Nanobody edits against a gammaproteobacterial fimbrial protein

The surface that the nanobody covers on this fimbrial protein from Gammaproteobacteria is made of short stretches of strand and the loops around them. It mixes aromatic and aliphatic side chains with glycines, serines and charges of both signs.

Target sequence: MEAWITGKRVSLWWVCLLAGTLLAPPPVQALNSTTVTVRVMVLGPPCTINNNQIIEVDFGEVITTRLDGSHYWQPINYNLNCAGANSNALRLQIRGEETTFFKGGLQTDRSDLGIIIVSDGKLMPVNNWLNFTYPTEPRIHAVPIKKTSAVLSGGSFSAGATMVVDYQ

Starting binder, a 113-residue nanobody (VHH): QVQLVESGGGLVQPGRSLRLSCAASGYTGSFFYMAWYRQAPGKQRELVASILINGITSYADSVKGRFTISRDNGKNTVYLQMNSLKPEDTAVYYCNVRKEEYWGQGTQVTVSS

Predicted starting complex, target first:
Amino acid sequence: MEAWITGKRVSLWWVCLLAGTLLAPPPVQALNSTTVTVRVMVLGPPCTINNNQIIEVDFGEVITTRLDGSHYWQPINYNLNCAGANSNALRLQIRGEETTFFKGGLQTDRSDLGIIIVSDGKLMPVNNWLNFTYPTEPRIHAVPIKKTSAVLSGGSFSAGATMVVDYQ
Amino acid sequence: QVQLVESGGGLVQPGRSLRLSCAASGYTGSFFYMAWYRQAPGKQRELVASILINGITSYADSVKGRFTISRDNGKNTVYLQMNSLKPEDTAVYYCNVRKEEYWGQGTQVTVSS
Repeated sequence: MEAWITGKRVSLWWVCLLAGTLLAPPPVQALNSTTVTVRVMVLGPPCTINNNQIIEVDFGEVITTRLDGSHYWQPINYNLNCAGANSNALRLQIRGEETTFFKGGLQTDRSDLGIIIVSDGKLMPVNNWLNFTYPTEPRIHAVPIKKTSAVLSGGSFSAGATMVVDYQ
Repeated sequence: QVQLVESGGGLVQPGRSLRLSCAASGYTGSFFYMAWYRQAPGKQRELVASILINGITSYADSVKGRFTISRDNGKNTVYLQMNSLKPEDTAVYYCNVRKEEYWGQGTQVTVSS
């Protein structure tokens, strides 16, 4: 037991502790976080939008108590090629299901969570047209917002929409 | 061009009140987001309060219960009612719209006996 047994017990005990810690996942506690993803299909007969690829806006992990309209703003990045269009006077719309708790917001797969679309600091209601003159493209942001009294559980949330570009 | 003009700052004694105003011009329509930030000497700028177009507000913990943000959408103007002022509230207060893209010049608030 003296030197050899003490050395063995300490070594085996430390090895077991290290193995246990390497196998144990970290606890998920105290933070009500979730992943929010918005997928935007494109439809733009006068233009090619985002090379005909879906626009994906990934908010990553968000803290659900901070979904108040002032946090987690993300640009909706797209490119627009209207070189073949008959006119540069165009309009843009984000089509989708509207939330019940925030007029003009995009509904997610959770009734208490919406995505607000903002263009140049102004609310851009879903299903409403925004006029612009190509090649100056609207700068659009998305921001998640929850119903004020709601308590959101963790997990993944998602929303779908269609970006439409047309002649004015 | 969007211009933001803050007003209402000054020197006041602890426990008193001030009301800040920020008027936006050169912009048609109402901003979705309006906010007040502050920056004390040697510190980073911090969010004090924000208000959305539909009236939803948010406050920093250090000012909850003492400060009230409000807006007049018809005038594109945001207000900050600051009650029970403390020396720790001493800072330059900045108006913000479009989430960190447009800033005013700031208005100094000094709380000192």

Every structure and binding outcome here is a prediction, with no measurement behind it. Residues are numbered sequentially along each chain, not by an antibody scheme. Each mutant is made from the baseline, the best design so far, and is compared with it.

Mutant 1. F32S/L52S/N54L/I56A changes CDR1 and CDR2 together. The binder's Phe32 lies among the target's Trp73, Phe102, Ile116, Val118, Leu123 and Val143. In CDR2, Leu52 rests on target Gly69, Asn54 meets target Phe102, and Ile56 sits at the fringe. Should these edits be adopted, the target is predicted to be held far more weakly. No reliable pose emerges. Taking the ring out of that hydrophobic cluster is a plausible cause, but the edits cannot be separated.

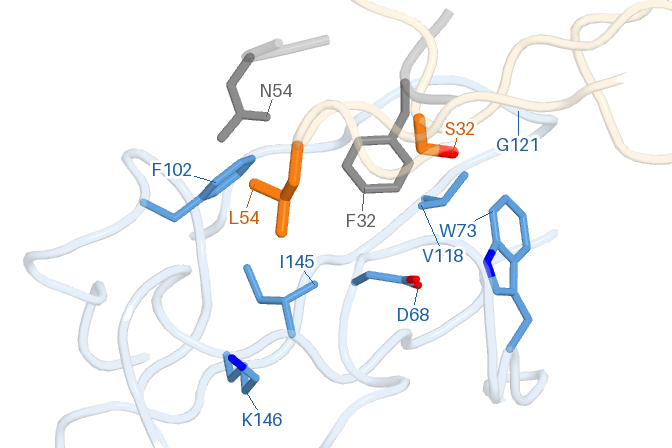
F32S and N54L near target Trp73, Phe102 and Val118, with old side chains in gray, new ones in orange and target residues in blue. In every panel, a dashed line is a polar contact in that particular model; the text goes by what most predictions agree on, which may be fewer bonds.

Mutant 2. K99T replaces a CDR3 lysine that lies against the target's Trp73 and hydrogen-bonds to its Ser70 backbone. Swap in K99T and the nanobody ends up a much stronger binder in the model. Thr99 sits against target Asp120 and Gly121, while the binder's Arg98 leaves those residues, giving up its salt bridge, and takes over at Ser70 and Trp73. The binder's Tyr33 gains a hydrogen bond to target Ser70, and its Tyr27 gains one to the target's Gly121 backbone. The benefit probably comes from this rearrangement of CDR3. K99T joins the baseline.

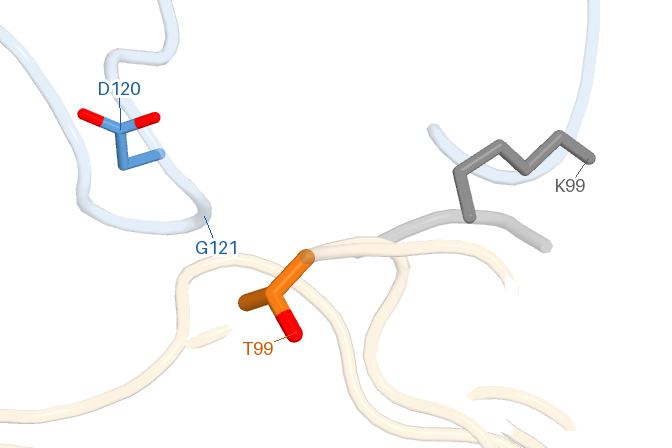
K99T beside target Asp120 and Gly121, with the old binder laid onto the new pose.

Mutant 3. I53M alters a CDR2 residue that has no consistent contact with the target. When I53M is introduced, the predicted complex is far weaker. Met53 reaches target Leu123, but the binder's Tyr27 and Thr28 lose hydrogen bonds to the target's Asp120–Lys122 loop. The longer side chain may make its contact at the cost of unseating CDR1.

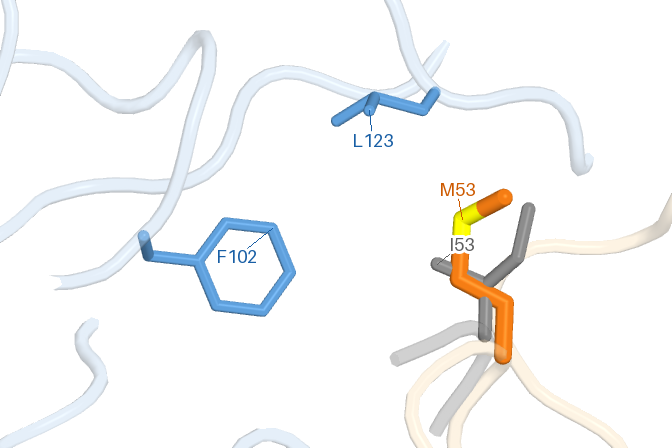
I53M with target Phe102 and Leu123.

Mutant 4. F31Y adds a hydroxyl to a CDR1 ring that only grazes target Gly121. The F31Y variant is computed to engage the target less strongly than the baseline does. Tyr31 lies against target Gly121 and Lys122, and the binder's Phe32 picks up contacts, but its Tyr27 loses its hydrogen bonds to the backbone of that target loop. The new ring position seems to disturb a neighbor's fit by more than it adds.

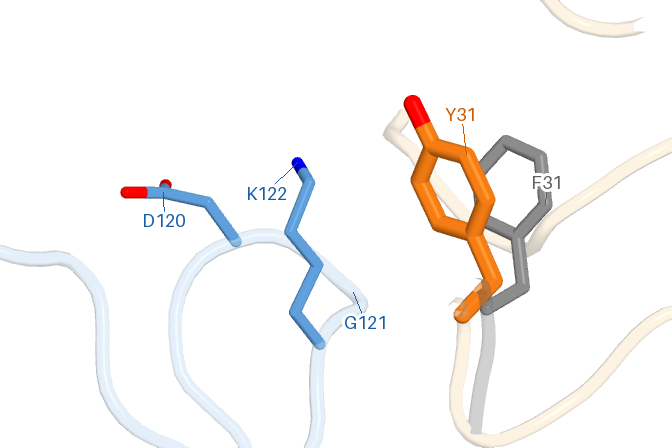
F31Y beside target Asp120, Gly121 and Lys122.

Mutant 5. L52K puts a positive charge in place of the CDR2 leucine that rests on target Gly69. Judged against the baseline, L52K confers greatly diminished predicted binding. The model cannot place the binder with any certainty. A glycine offers mostly backbone to lean on, which likely suits a nonpolar leucine better than a lysine that needs water or a partner, even with the target's Asp68 close by.

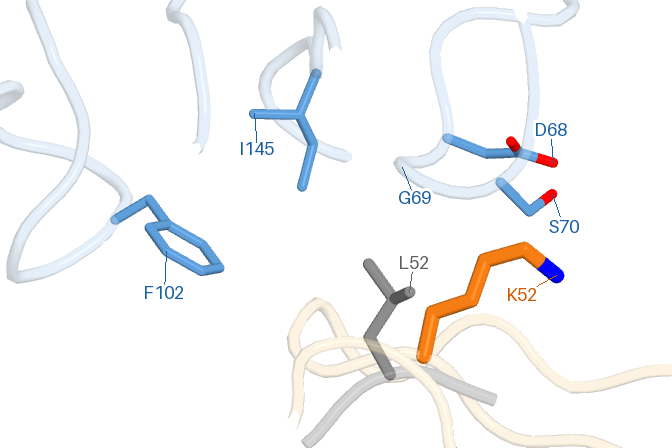
L52K near target Asp68, Gly69 and Ser70.

Mutant 6. F31S/Y33N/S50T/R98V spans all three CDRs. The binder's Tyr33, Ser50 and Arg98 each hydrogen-bond to target Ser70, and Tyr33 and Arg98 also lie against target Trp73. Its Phe31 only brushes target Gly121. With these edits adopted, the target is expected to be held much more weakly. There is no dependable pose to inspect. Changing the partners of Ser70 all at once probably dismantles that part of the interface, though no single edit can be blamed.

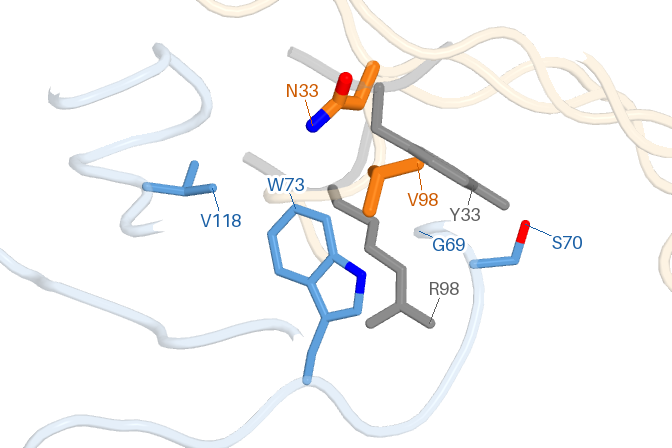
Y33N and R98V near target Gly69, Ser70 and Trp73, with the mutant laid onto the baseline pose.

Mutant 7. G29E/S30W/N54L/I56H enlarges the binder's Gly29 and Ser30, which skim the target near Lys122. It also replaces binder Asn54, against target Phe102, and Ile56, which grazes target Thr148. Swap these in and the nanobody is predicted to be a far weaker binder. It docks differently: Trp30 meets target Asp68 and Lys146, Leu54 meets Ser70 and Trp73, and His56 meets Trp73 and Gly121. Together the new side chains appear not to fit the original pose, and the alternative is a poor substitute.

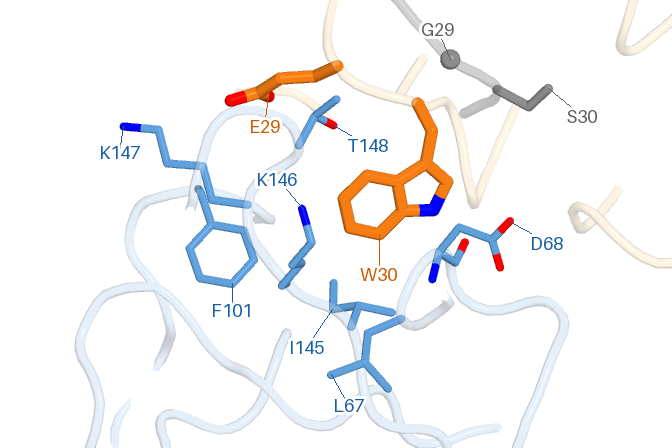
S30W and G29E near target Asp68, Lys146 and Thr148, with the old binder laid onto the new pose.

Mutant 8. R98Y replaces the CDR3 arginine that lies along target Trp73 and hydrogen-bonds to the target's Ser70 backbone. With R98Y introduced, the modelled complex is much weaker. Tyr98 finds no lasting contact, the pose shifts, and the binder's Tyr33 and Tyr27 lose hydrogen bonds to target Ser70 and Gly121 respectively. Arginine can lie against an indole while donating a hydrogen bond to a backbone carbonyl, a combination that the stiffer tyrosine presumably cannot reproduce here.

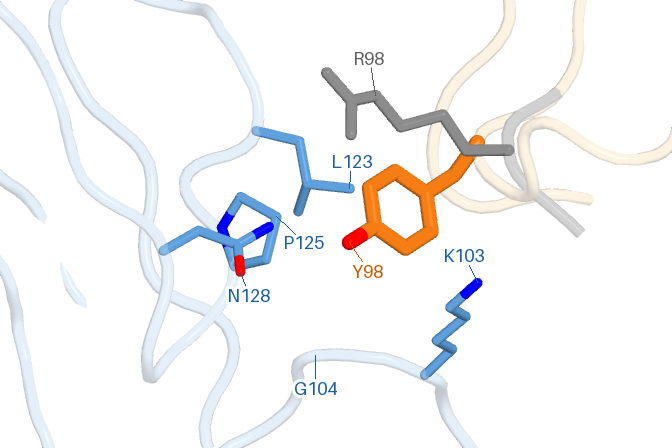
R98Y with target Lys103, Leu123 and Pro125, with the old binder laid onto the new pose.

Mutant 9. Y33V shortens a CDR1 residue that covers the target's Gly69, Ser70 and Trp73 and hydrogen-bonds to Ser70. The Y33V variant is predicted to engage the target far less strongly than the baseline does. Val33 keeps only the Trp73 contact, and the binder's Tyr27 and Thr28 lose hydrogen bonds to the target's Asp120–Lys122 loop. Valine lacks both the reach and the hydroxyl, and their loss seems to loosen the rest of CDR1.

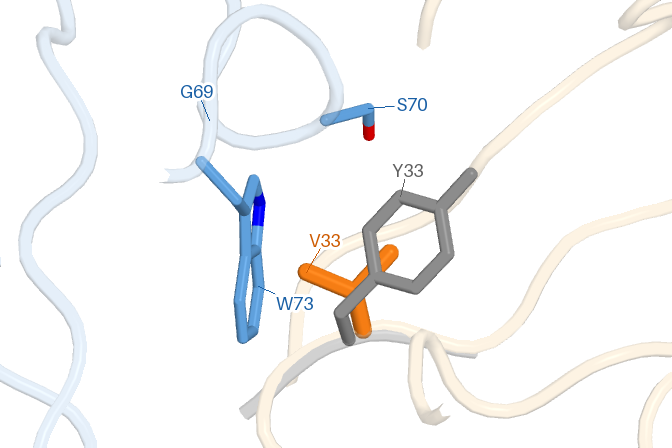
Y33V with target Gly69, Ser70 and Trp73.

Mutant 10. I56L moves the branch point of a CDR2 side chain that just reaches target Thr148. Relative to the baseline, I56L confers essentially no change in predicted binding. Leu56 leans on target Phe102, while the binder's Tyr33 loses its hydrogen bond to target Ser70. The changes may offset each other, or this edge position may simply accept either aliphatic shape. The baseline keeps Ile56.

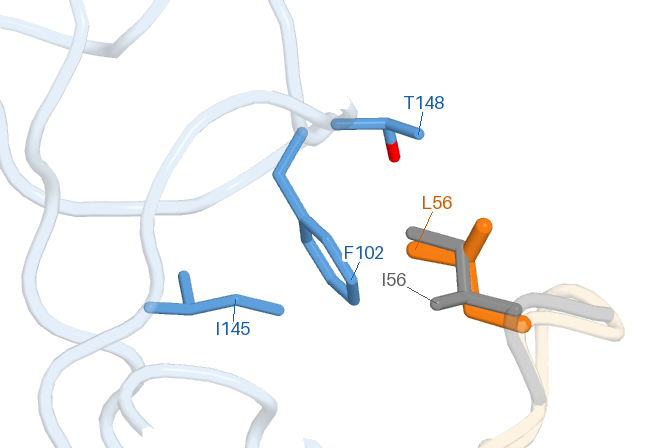
I56L with target Phe102, Ile145 and Thr148.

Mutant 11. T99Y puts an aromatic ring where the binder's Thr99 meets target Asp120 and Gly121. Should T99Y be adopted, the target is expected to be held more tightly. Tyr99 lies against Asp120, the binder's Tyr27 gains a further hydrogen bond to target Lys122, and its Tyr33 slips off target Gly69. These modest changes do not clearly explain the gain, but position 99 evidently has room for a large side chain. T99Y is carried forward.

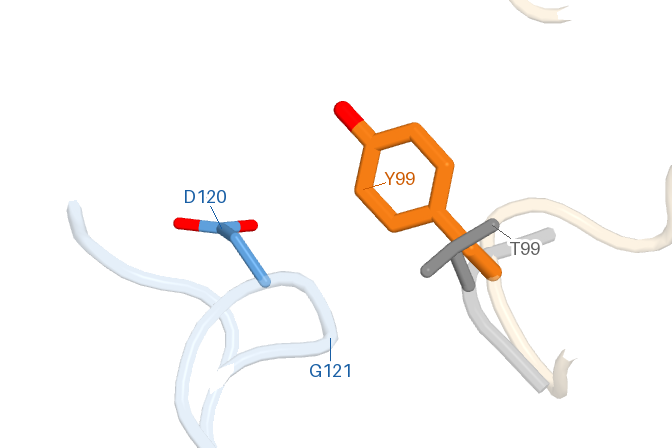
T99Y beside target Asp120 and Gly121.

Mutant 12. Y27N/S50L/N54Y/I56L changes the binder's Tyr27, which lies along target Lys122 and hydrogen-bonds to that loop, and its Ser50, which hydrogen-bonds to target Ser70. The binder's Asn54 and Ile56 both touch target Phe102 in this baseline. Swap in the set and the computed result is a much weaker binder. No trustworthy pose results. I56L was neutral alone, so suspicion falls on the lost ring at 27, the lost hydroxyl at 50 or the added bulk at 54.

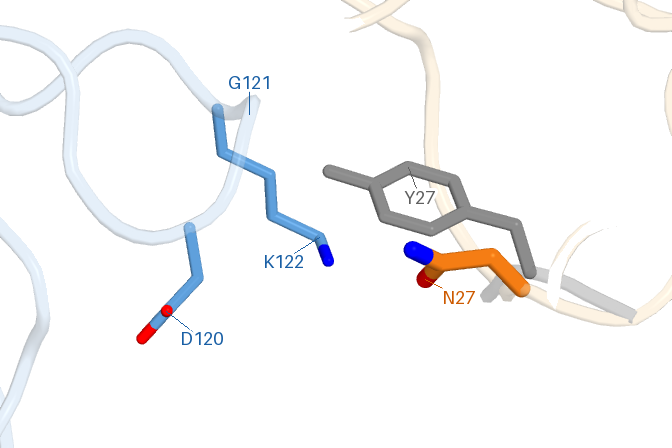
Y27N near target Asp120, Gly121 and Lys122, with the mutant laid onto the baseline pose.

Mutant 13. Y27F/S30N/Y99D/E100P removes the hydroxyl from the binder's Tyr27, a hydrogen-bond partner of the target's Asp120–Lys122 loop, and alters its marginal Ser30. In CDR3 it replaces Tyr99, against target Asp120, and Glu100, which forms a salt bridge with target Arg139. When these edits are introduced, the predicted complex is tighter. Asp99 takes over the salt bridge to Arg139, touches target Val118, and hydrogen-bonds to target His141 and the backbone of Asp120 and Gly121. Phe27 rests on target Gly121 and Lys122 without the tyrosine's hydrogen bonds, Asn30 and Pro100 hardly reach the target, and the binder's Ile53 now meets target Leu123. The Asp99 network is the likeliest source of the gain, though no mutant isolates it. All four edits enter the baseline.

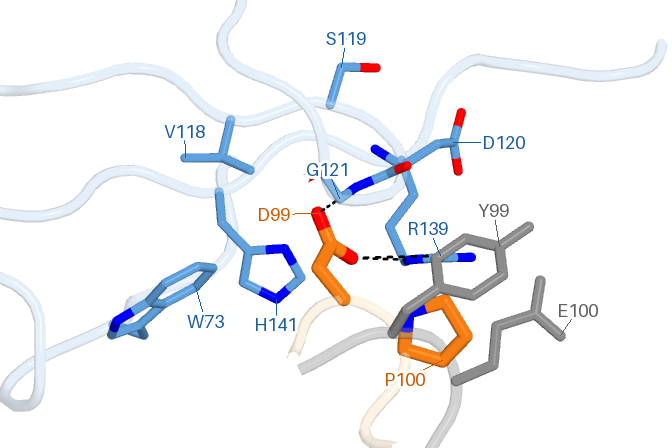
Y99D and E100P with target Asp120, Gly121, Arg139 and His141.

Mutant 14. F27Y/F31I/I53Y/P100R changes the binder's Phe27, on target Gly121 and Lys122, and its Ile53, on target Leu123. Its Phe31 and Pro100 only graze target Gly121 and Arg139 respectively. This variant is modelled to engage the target far less strongly than the baseline does. Tyr27 does not regain its hydrogen bonds, and Arg100 makes no stable contact. Tyr53 keeps the Leu123 contact, while the binder's Phe32 moves off target Lys122 and Leu123 toward Val143 and Ile145. Bulk at 53 may displace Phe32, and Arg100 may be repelled by target Arg139, but neither effect is tested alone.

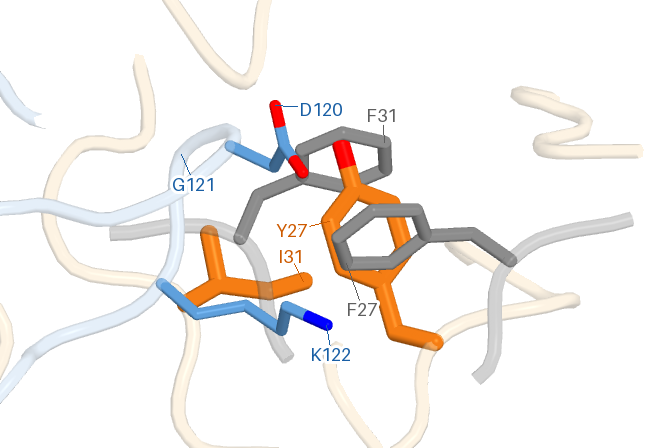
F27Y and F31I beside target Asp120, Gly121 and Lys122.

Mutant 15. N54Y enlarges the CDR2 asparagine that sits against target Phe102. Compared with the baseline, N54Y confers sharply diminished predicted binding. The model settles on no clear pose. Pairing two aromatic rings might look attractive, but there is probably too little room for one here. This edit may also have contributed to the outcome of mutant 12.

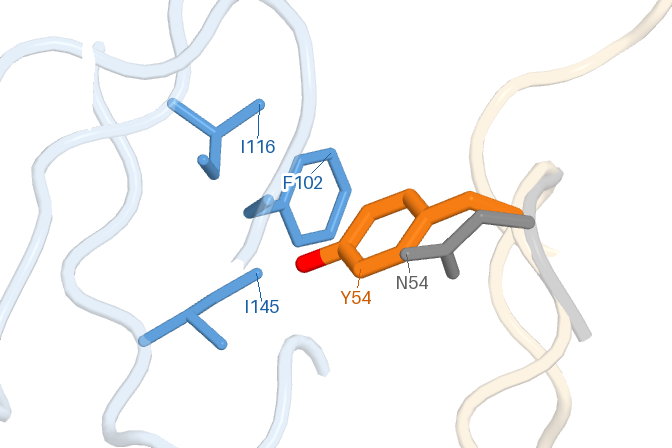
N54Y near target Phe102, Ile116 and Ile145, with the mutant laid onto the baseline pose.

The best design overall is mutant 13, which differs from the start by Y27F/S30N/K99D/E100P. It is predicted to bind far better than the starting nanobody, and its interface is modelled with confidence.

Final sequence: QVQLVESGGGLVQPGRSLRLSCAASGFTGNFFYMAWYRQAPGKQRELVASILINGITSYADSVKGRFTISRDNGKNTVYLQMNSLKPEDTAVYYCNVRDPEYWGQGTQVTVSS

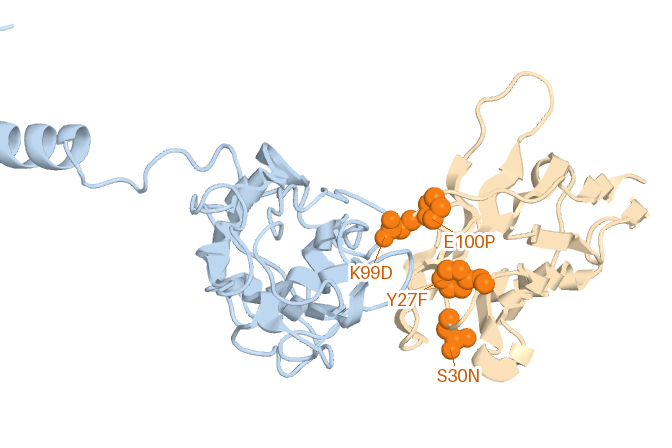
The whole final complex, with the target in pale blue, the binder in pale orange and the side chains that differ from the start as orange spheres.

The predictions favor a binder that fills the target's hydrophobic patch and holds the loops on either side. The binder's Phe32 supplies an aromatic ring among target Trp73, Phe102, Ile116, Val118 and Leu123, although it is never edited alone. At the target's Asp68–Trp73 loop, the favored binder residues are tyrosine at 33, arginine at 98 and a nonpolar leucine at 52, with serines at 50 and 58 adding hydrogen bonds. Along the target's Asp120–Lys122 loop, the best design keeps a ring at binder position 27, where the hydroxyl appears dispensable.

Binder position 99 changes in every predicted improvement. Threonine is favored over lysine and tyrosine over threonine, and the best design has an aspartate that pairs with target Arg139, His141 and nearby backbone. Position 56 accepts isoleucine or leucine. The predictions argue against lysine at 52, longer or bulkier residues at 53 and 54, tyrosine at 31 or 98, and shortening Tyr33, and they give little reward for a new contact that unsettles the ones around it.